Biochemist: The target is a DUF721 domain-containing protein from Candidatus Curtissbacteria: MFTRIGSILKTTPGGRRNSGSFLALQVRQAAKGILDKILNDYPEDFAKKVKVKTFKGGVLTVVAPQLMSAELHMRSSGLKKDINKVLGNKLVNGIRFKSS

The starting nanobody, numbered sequentially, is: QVQLQESGGGLVQAGGSLRLSCKASGITVSRQLVTWYRQAPGKERELVALILRSGLALTVDSVKGRFTISRDNVQNTVYLEMNNLKPEDTAVYYCNARRNRYGPSYWGQGTQVTVSS

Here is the predicted structure of the unmutated complex.
């Protein structure tokens, strides 16, 4: 049995329609939580350079050190799946990695 | 008592090679995130290579293709193989070990690498 995070988000105080900025914040927070699990295996002065930058048009942008590019790209499908699972909806369609 | 002991440094001509060792006691290197750092005089300590608990090895761009990090679980030792050395590689090299991002961190005393032109 799985509890969808999306149903929890629908009960957020305020009762507002999902706007682009509210949705983007929720997606970015979910992404940060999922990324933190991967980053647990990296040094702190390295892990702290990984930042969830934006979510726009279904594409999540993550800034990371250049040397992490191959590993993050390899994990991108799994990251997308895990983020969408936390959100309870298929909101993330792609992840773009930029060098920091 | 946890100890990390670096060795293998020295003076070498540009284009030469060195193999640094980080021998651990009191911890098992295969259960650690192990990182090589270097610090040149008057500069901040900088990461050069790391090996994850999974065994995945990563290097920074400035040493990619020249430096290789590896692990020997039997000897409980992590190596930094440095090839085609340049004067700018001159520094004290330190190994660091920790179980994860937030766990206790252990440092060696460092080993001097000097690359002459």
């Amino acid at each position: 049995m799985f509890t969808r995070i999306g149903s929890i988000l629908k009960t957020t105080p305020g009762g507002r329609r999902n706007s682009g900025s509210f949705l983007a914040l929720q997606v970015r927070q979910a992404a940060k939580g999922i990324l933190d699990k991967i980053l647990n295996d990296y040094p702190e002065d390295f892990a702290k350079k990984v930042k969830v930058k934006t979510f726009k048009g279904g594409v999540l942008t993550v800034v990371a050190p250049q040397l992490m590019s191959a590993e993050l790209h390899m994990r991108s499908s799994g990251l997308k799946k895990d983020i969408n699972k936390v959100l309870g909806n298929k909101l993330v369609n792609g992840i773009r990695f930029k060098s920091s | 008592q946890v100890q990390l002991q670096e060795s293998g440094g020295g003076l070498v001509q540009a284009g030469g090679s060195l193999r640094l060792s980080c021998k651990a006691s009191g911890i098992t290197v295969s259960r650690q995130l192990v990182t090589w750092y270097r610090q040149a005089p008057g500069k901040e300590r900088e990461l050069v290579a790391l090996i994850l608990r999974s065994g995945l090895a990563l290097t920074v761009d400035s040493v990619k293709g020249r430096f290789t990090i590896s692990r020997d679980n039997v000897q409980n030792t992590v190596y930094l193989e440095m090839n085609n050395l340049k004067p700018e590689d001159t520094a004290v090299y330190y190994c660091n070990a920790r179980r994860n991002r937030y766990g206790p961190s252990y440092w060696g005393q460092g080993t001097q690498v000097t690359v002459s032109s």

All structures and binding effects here come from computation rather than measurement.

The first mutant has Leu33→Ile in CDR1 and Leu50→Glu in CDR2, with no reliable starting pose to assign contacts. What's the predicted verdict: help, hindrance or neither?

Structural biologist: Neither, really. The pose remains uncertain, and the starting nanobody stays the baseline.

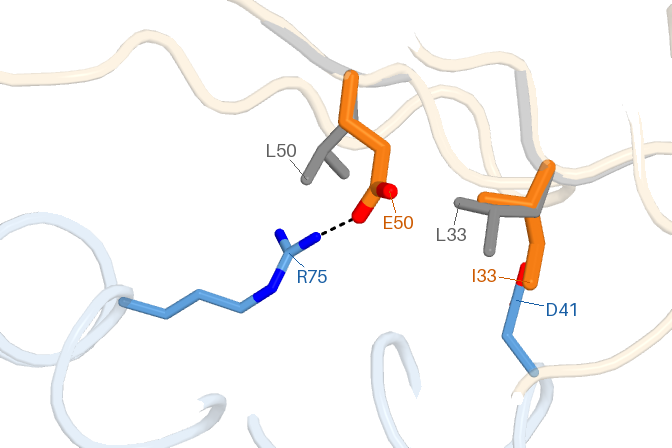
Leu33→Ile and Leu50→Glu with target Asp41 and Arg75, showing old side chains in gray, new ones in orange and target residues in blue. Throughout, dashed lines are the polar contacts of just the one model drawn; some don't hold up in repeat predictions, and the text doesn't count them.

Biochemist: How is Leu58→Phe in CDR2 with Arg101→Phe in CDR3 predicted to fare, again without known contacts?

Structural biologist: Worse. With neither version convincingly placed, contacts can't explain why.

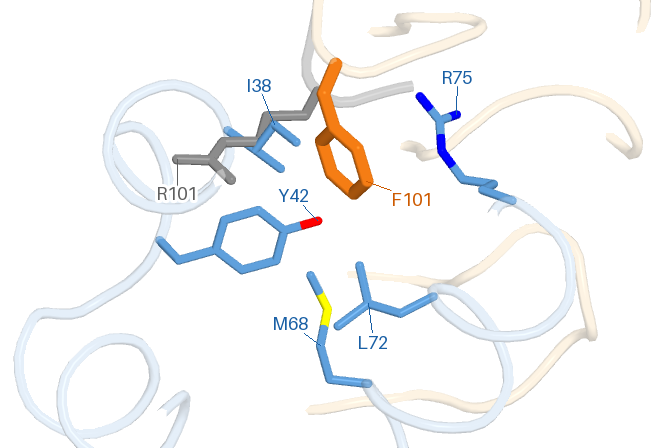
Arg101→Phe with target Ile38, Tyr42, Met68, Leu72 and Arg75.

Biochemist: Is charging two CDR2 positions, Leu50→Glu and Leu58→Lys, harmful or helpful?

Structural biologist: Harmful, by prediction, and there is still no dependable pose to interpret.

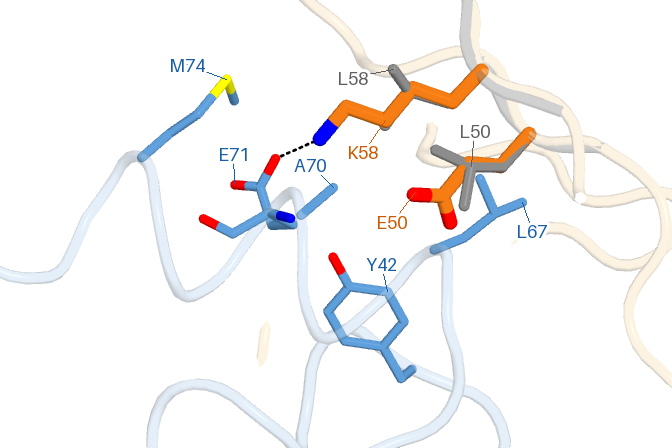
Leu50→Glu and Leu58→Lys with target Tyr42, Leu67, Glu71 and Met74.

Biochemist: What's your verdict on Leu52→Gln with Thr59→Tyr, also in CDR2?

Structural biologist: A large predicted help, making this the baseline. A pose emerges: Gln52 packs against target Asp41 and hydrogen-bonds to its backbone, while Tyr59 grazes target Leu67. An amide can make a bond that leucine's side chain cannot, which may anchor the loop, though either edit could be responsible.

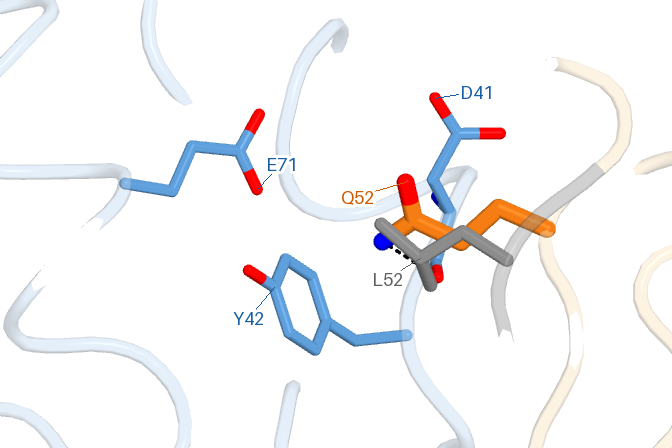
Leu52→Gln with target Asp41, Tyr42 and Glu71.

Biochemist: Take Arg98→Tyr with Arg101→Tyr in CDR3. Arg98 hydrogen-bonds to the target backbone at Asn40 and Tyr42, while Arg101 forms salt bridges with target Asp36 and Glu44. How does this mutant compare?

Structural biologist: Far worse in the prediction, with no trustworthy pose. Tyrosine lacks the positive charge that probably suits this acidic patch.

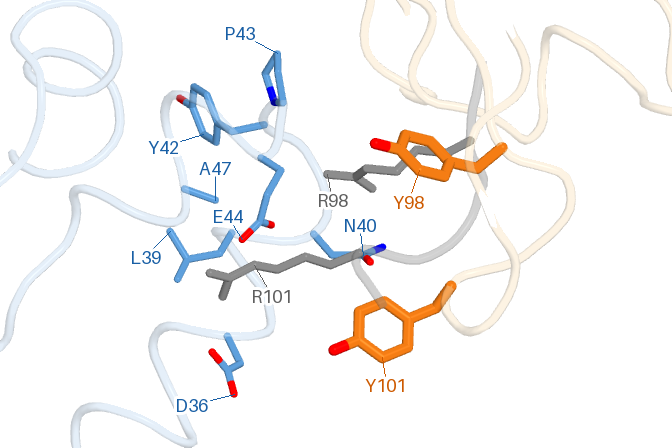
Arg98→Tyr and Arg101→Tyr overlaid beside target Asp36, Asn40, Tyr42 and Glu44.

Biochemist: Leu58 rests against target Tyr42 and Leu67. Is Leu58→Ile harmful or helpful alongside Arg101→Val, at the salt-bridging position?

Structural biologist: Predicted harmful. Ile58 keeps both partners, and Val101 retains a backbone hydrogen bond to target Asn40. The salt bridges vanish, though, a likely cost even with the binder's Tyr102 now bonding to target Asp36.

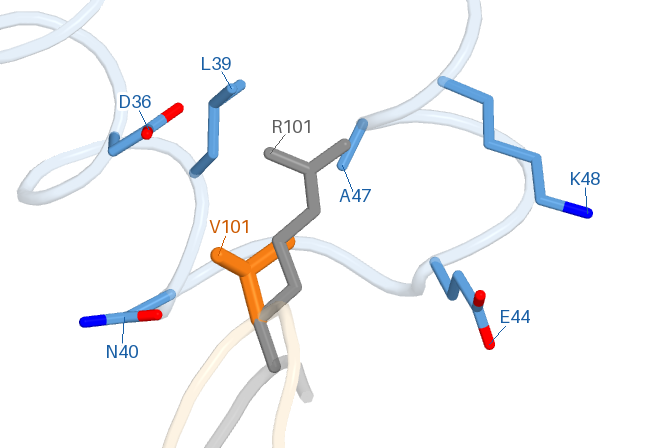
Arg101→Val with target Asp36, Leu39, Asn40 and Glu44.

Biochemist: Arg53 in CDR2 makes a salt bridge with target Asp41. Your verdict on Arg53→Gly, plus Leu58→Trp beside target Tyr42 and Leu67?

Structural biologist: A large predicted hindrance, leaving the pose unresolved. Glycine removes the charge pair, and tryptophan may crowd its neighbors. Either could suffice.

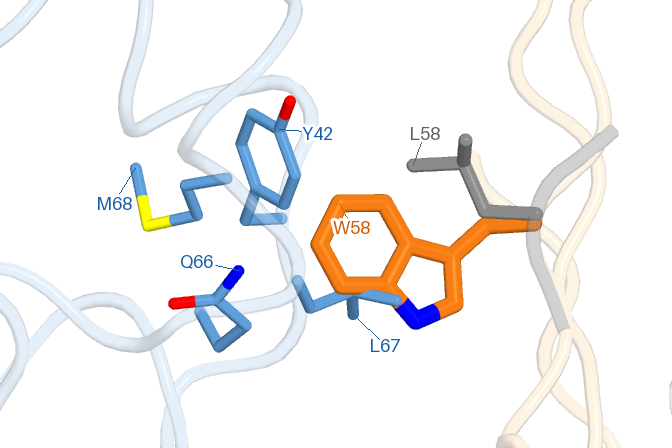
Leu58→Trp overlaid beside target Tyr42, Gln66, Leu67 and Met68.

Biochemist: Leu33 lies against target Asp41, Tyr42 and Pro43, while Tyr102 in CDR3 has no steady partner. How does Leu33→Asp with Tyr102→Phe fare?

Structural biologist: Far worse, computationally, without a reliable pose. I suspect aspartate gives up nonpolar packing and repels target Asp41.

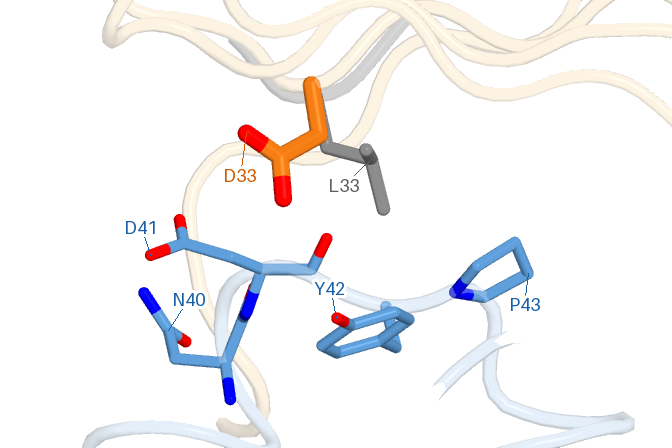
Leu33→Asp overlaid beside target Asp41, Tyr42 and Pro43.

Biochemist: At those same positions, is Leu33→Phe with Tyr102→Phe harmful or helpful?

Structural biologist: Harmful, the prediction says. Phe33 keeps leucine's partners and Phe102 brushes target Glu44, but Arg98 loses its hydrogen bonds to the target backbone. The ring at 33 may fit less comfortably than leucine.

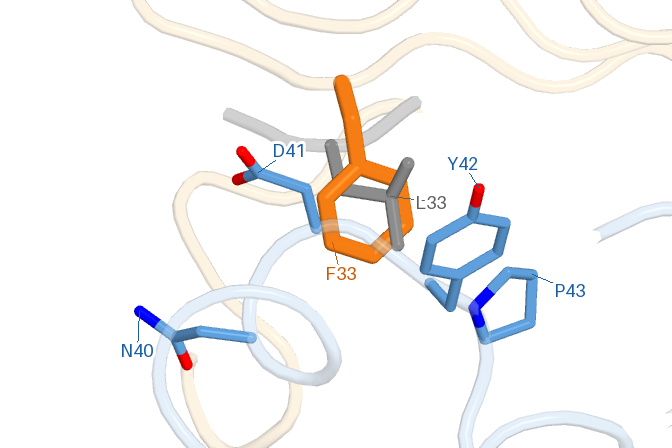
Leu33→Phe with target Asn40, Asp41, Tyr42 and Pro43.

Biochemist: Thr35 in CDR1 just reaches target Pro43. What's the verdict on Thr35→Ile, again with Tyr102→Phe?

Structural biologist: A predicted help, and both edits enter the baseline. Ile35 packs against Pro43, a natural match for a nonpolar side chain. The binder's Leu56 and Asn100 also settle against target Glu71 and Asn40, respectively. Phe102 and the lost Arg98 bonds are shared with the previous mutant, so the difference probably lies at positions 33 and 35.

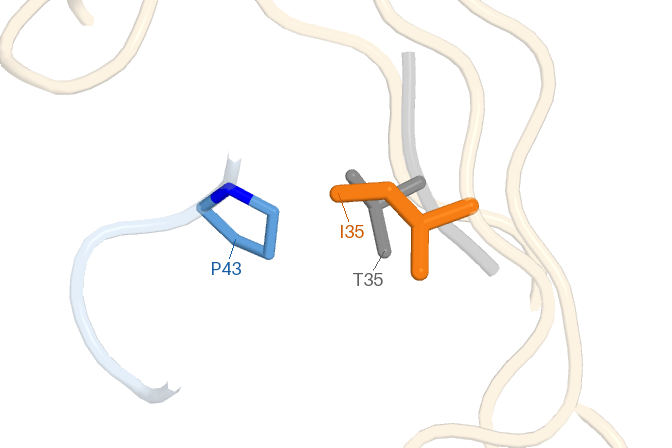
Thr35→Ile with target Pro43.

Biochemist: How does Leu58→Ala with Pro104→Glu fare? Leu58 contacts target Tyr42 and Leu67, while Pro104 in CDR3 has no lasting contact.

Structural biologist: Better, as modelled, so it becomes the baseline. Ala58 keeps only Leu67, but the binder's Leu47 now meets that residue too, and its Leu50 meets target Tyr42. A smaller side chain may let these neighbors close in. Glu104 finds no steady partner, though I can't exclude a contribution.

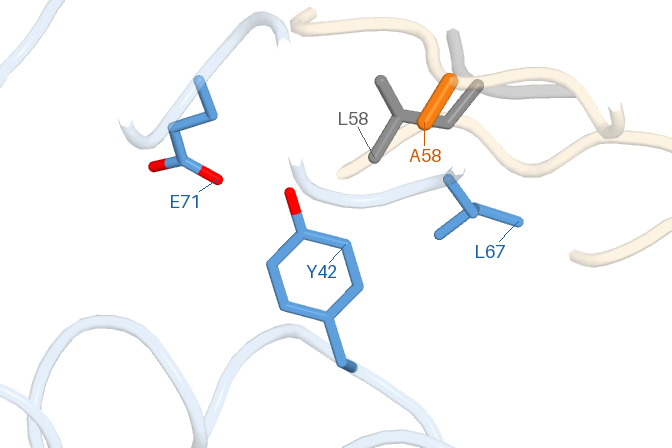
Leu58→Ala with target Tyr42, Leu67 and Glu71.

Biochemist: Neither Thr28 in CDR1 nor Ala57 in CDR2 steadily touches the target. Is Thr28→Leu with Ala57→Pro harmful or helpful?

Structural biologist: Roughly neutral in the prediction, so the baseline stands. Both stay out of contact, which may explain the tolerance, although Gln52 loses its bond to the backbone of target Asp41.

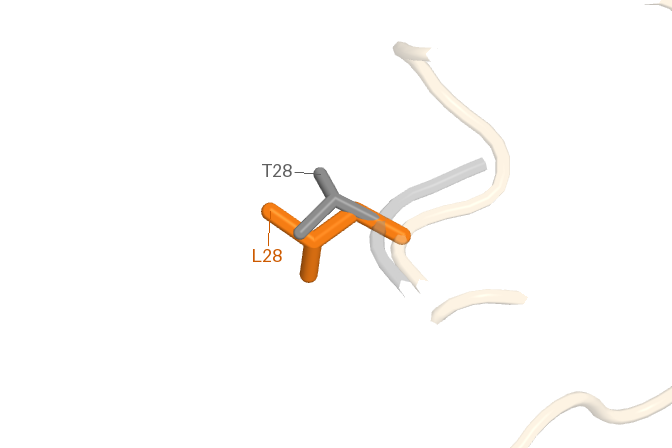
Thr28→Leu, with no target residue close enough to draw.

Biochemist: Tyr59 skims target Leu67, and Phe102 skims target Asn40 and Glu44. Your verdict on Tyr59→Arg with Phe102→Trp?

Structural biologist: A large predicted hindrance. Arg59 still grazes Leu67, and Trp102 packs against Glu44. These contacts don't explain the drop.

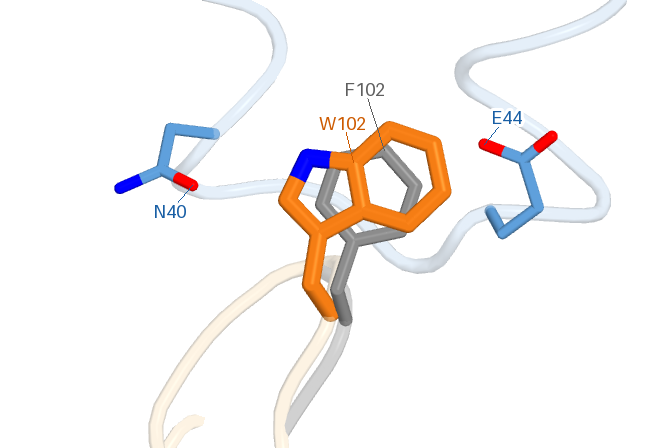
Phe102→Trp with target Asn40 and Glu44.

Biochemist: Leu56 in CDR2 leans on target Glu71. How does Leu56→Val fare with Tyr59→Asp, at the edge of target Leu67?

Structural biologist: Predicted far worse. Val56 hardly reaches Glu71, and although Asp59 still brushes Leu67, the binder's Leu47 loses it. Shorter reach and a charge beside a nonpolar surface may both hurt.

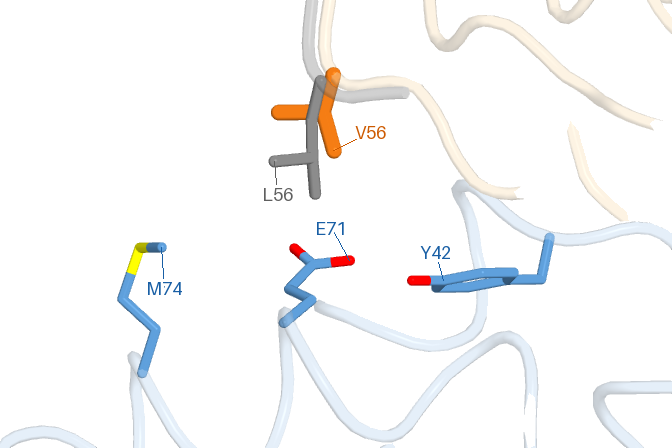
Leu56→Val with target Tyr42, Glu71 and Met74.

Biochemist: In the baseline, Gln52 hydrogen-bonds to both target Glu71 and the backbone of target Asp41. Is Gln52→Asn harmful or helpful together with Tyr59→Ile, next to target Leu67?

Structural biologist: Very harmful, by prediction, and no credible pose remains. Asparagine may be too short to bridge those partners. However, every mutant replacing Tyr59 falls sharply, so its ring may matter more than its light contact suggests.

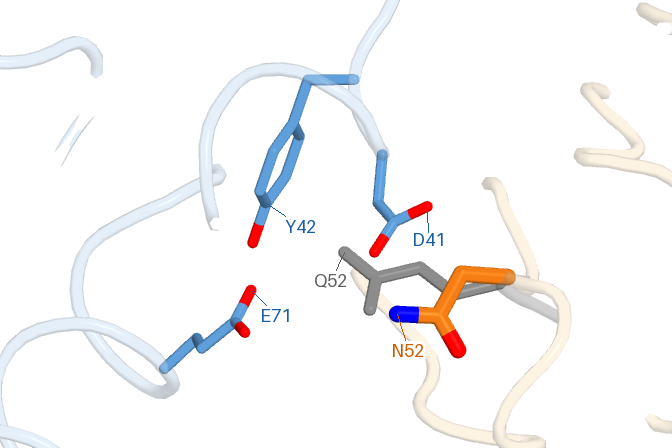
Gln52→Asn overlaid beside target Asp41, Tyr42 and Glu71.

Biochemist: Asn100 packs against target Asn40, while Phe102 lightly touches target Asn40 and Glu44. Your verdict on Asn100→Gly with Phe102→Gly?

Structural biologist: A large predicted hindrance, with no settled pose. The glycines remove packing surface and probably loosen CDR3 around Arg101.

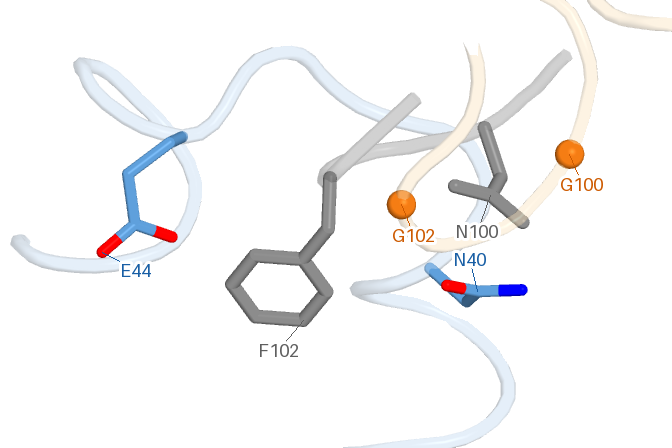
Asn100→Gly and Phe102→Gly overlaid beside target Asn40 and Glu44.

Biochemist: How does Leu56→His, at the contact with target Glu71, fare with Phe102→Trp, beside target Asn40 and Glu44?

Structural biologist: Far worse, as computed. His56 only grazes target Tyr42 and Glu71, while Trp102 again packs against Glu44. Both Trp102 mutants drop sharply, hinting at excess bulk, but neither isolates it.

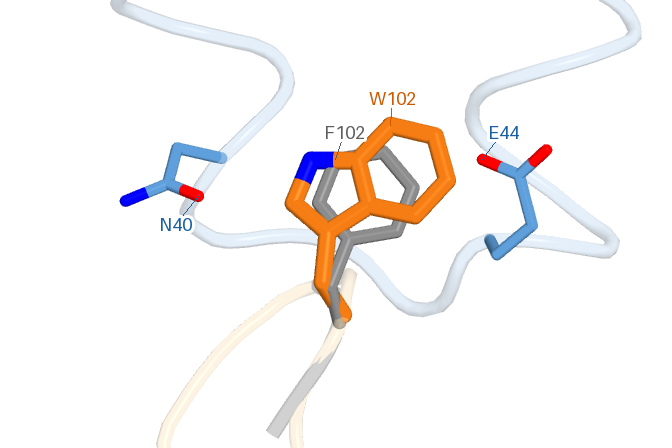
Phe102→Trp with target Asn40 and Glu44.

Biochemist: Which design is best overall?

Structural biologist: The one carrying Thr35→Ile, Leu52→Gln, Leu58→Ala, Thr59→Tyr, Tyr102→Phe and Pro104→Glu: QVQLQESGGGLVQAGGSLRLSCKASGITVSRQLVIWYRQAPGKERELVALIQRSGLAAYVDSVKGRFTISRDNVQNTVYLEMNNLKPEDTAVYYCNARRNRFGESYWGQGTQVTVSS

It is predicted to bind far better than the start, with moderate confidence in its interface.

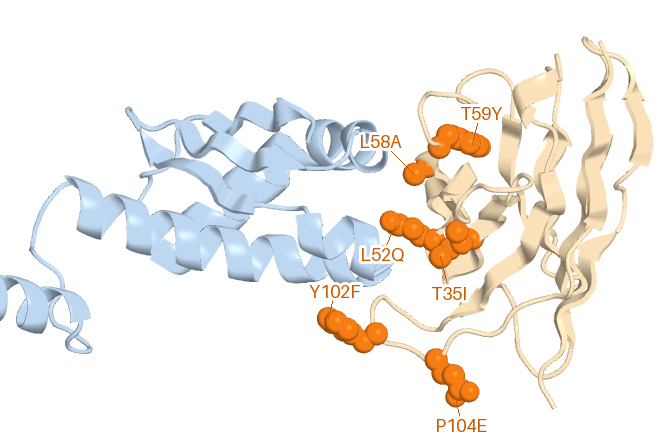
The whole final complex, with the target pale blue, the binder pale orange and side chains differing from the start as orange spheres.

Biochemist: What does this target want from a binder?

Structural biologist: The predictions favor gripping the target's Asn40 to Glu44 stretch, including the Tyr42 and Pro43 loop, and the helical surface at Leu67 and Glu71. On the binder, aliphatic Leu33 and Ile35 cover target Pro43, while Leu47, Leu50 and a small Ala58 gather around target Leu67. Arg53 and Arg101 pair with target Asp41 and Glu44, respectively. Gln52 supplies a long amide between target Asp41 and Glu71, Leu56 rests on that glutamate, and Asn100 meets target Asn40. Tyr59 and Phe102 appear worth keeping despite their light contacts.

Since the edits come in pairs, individual preferences remain inferences. Still, the predictions argue against removing the interface arginines, putting charge or a ring at 33, shortening 52 or 56, replacing Tyr59, placing tryptophan at 58 or 102, and flanking Arg101 with glycines.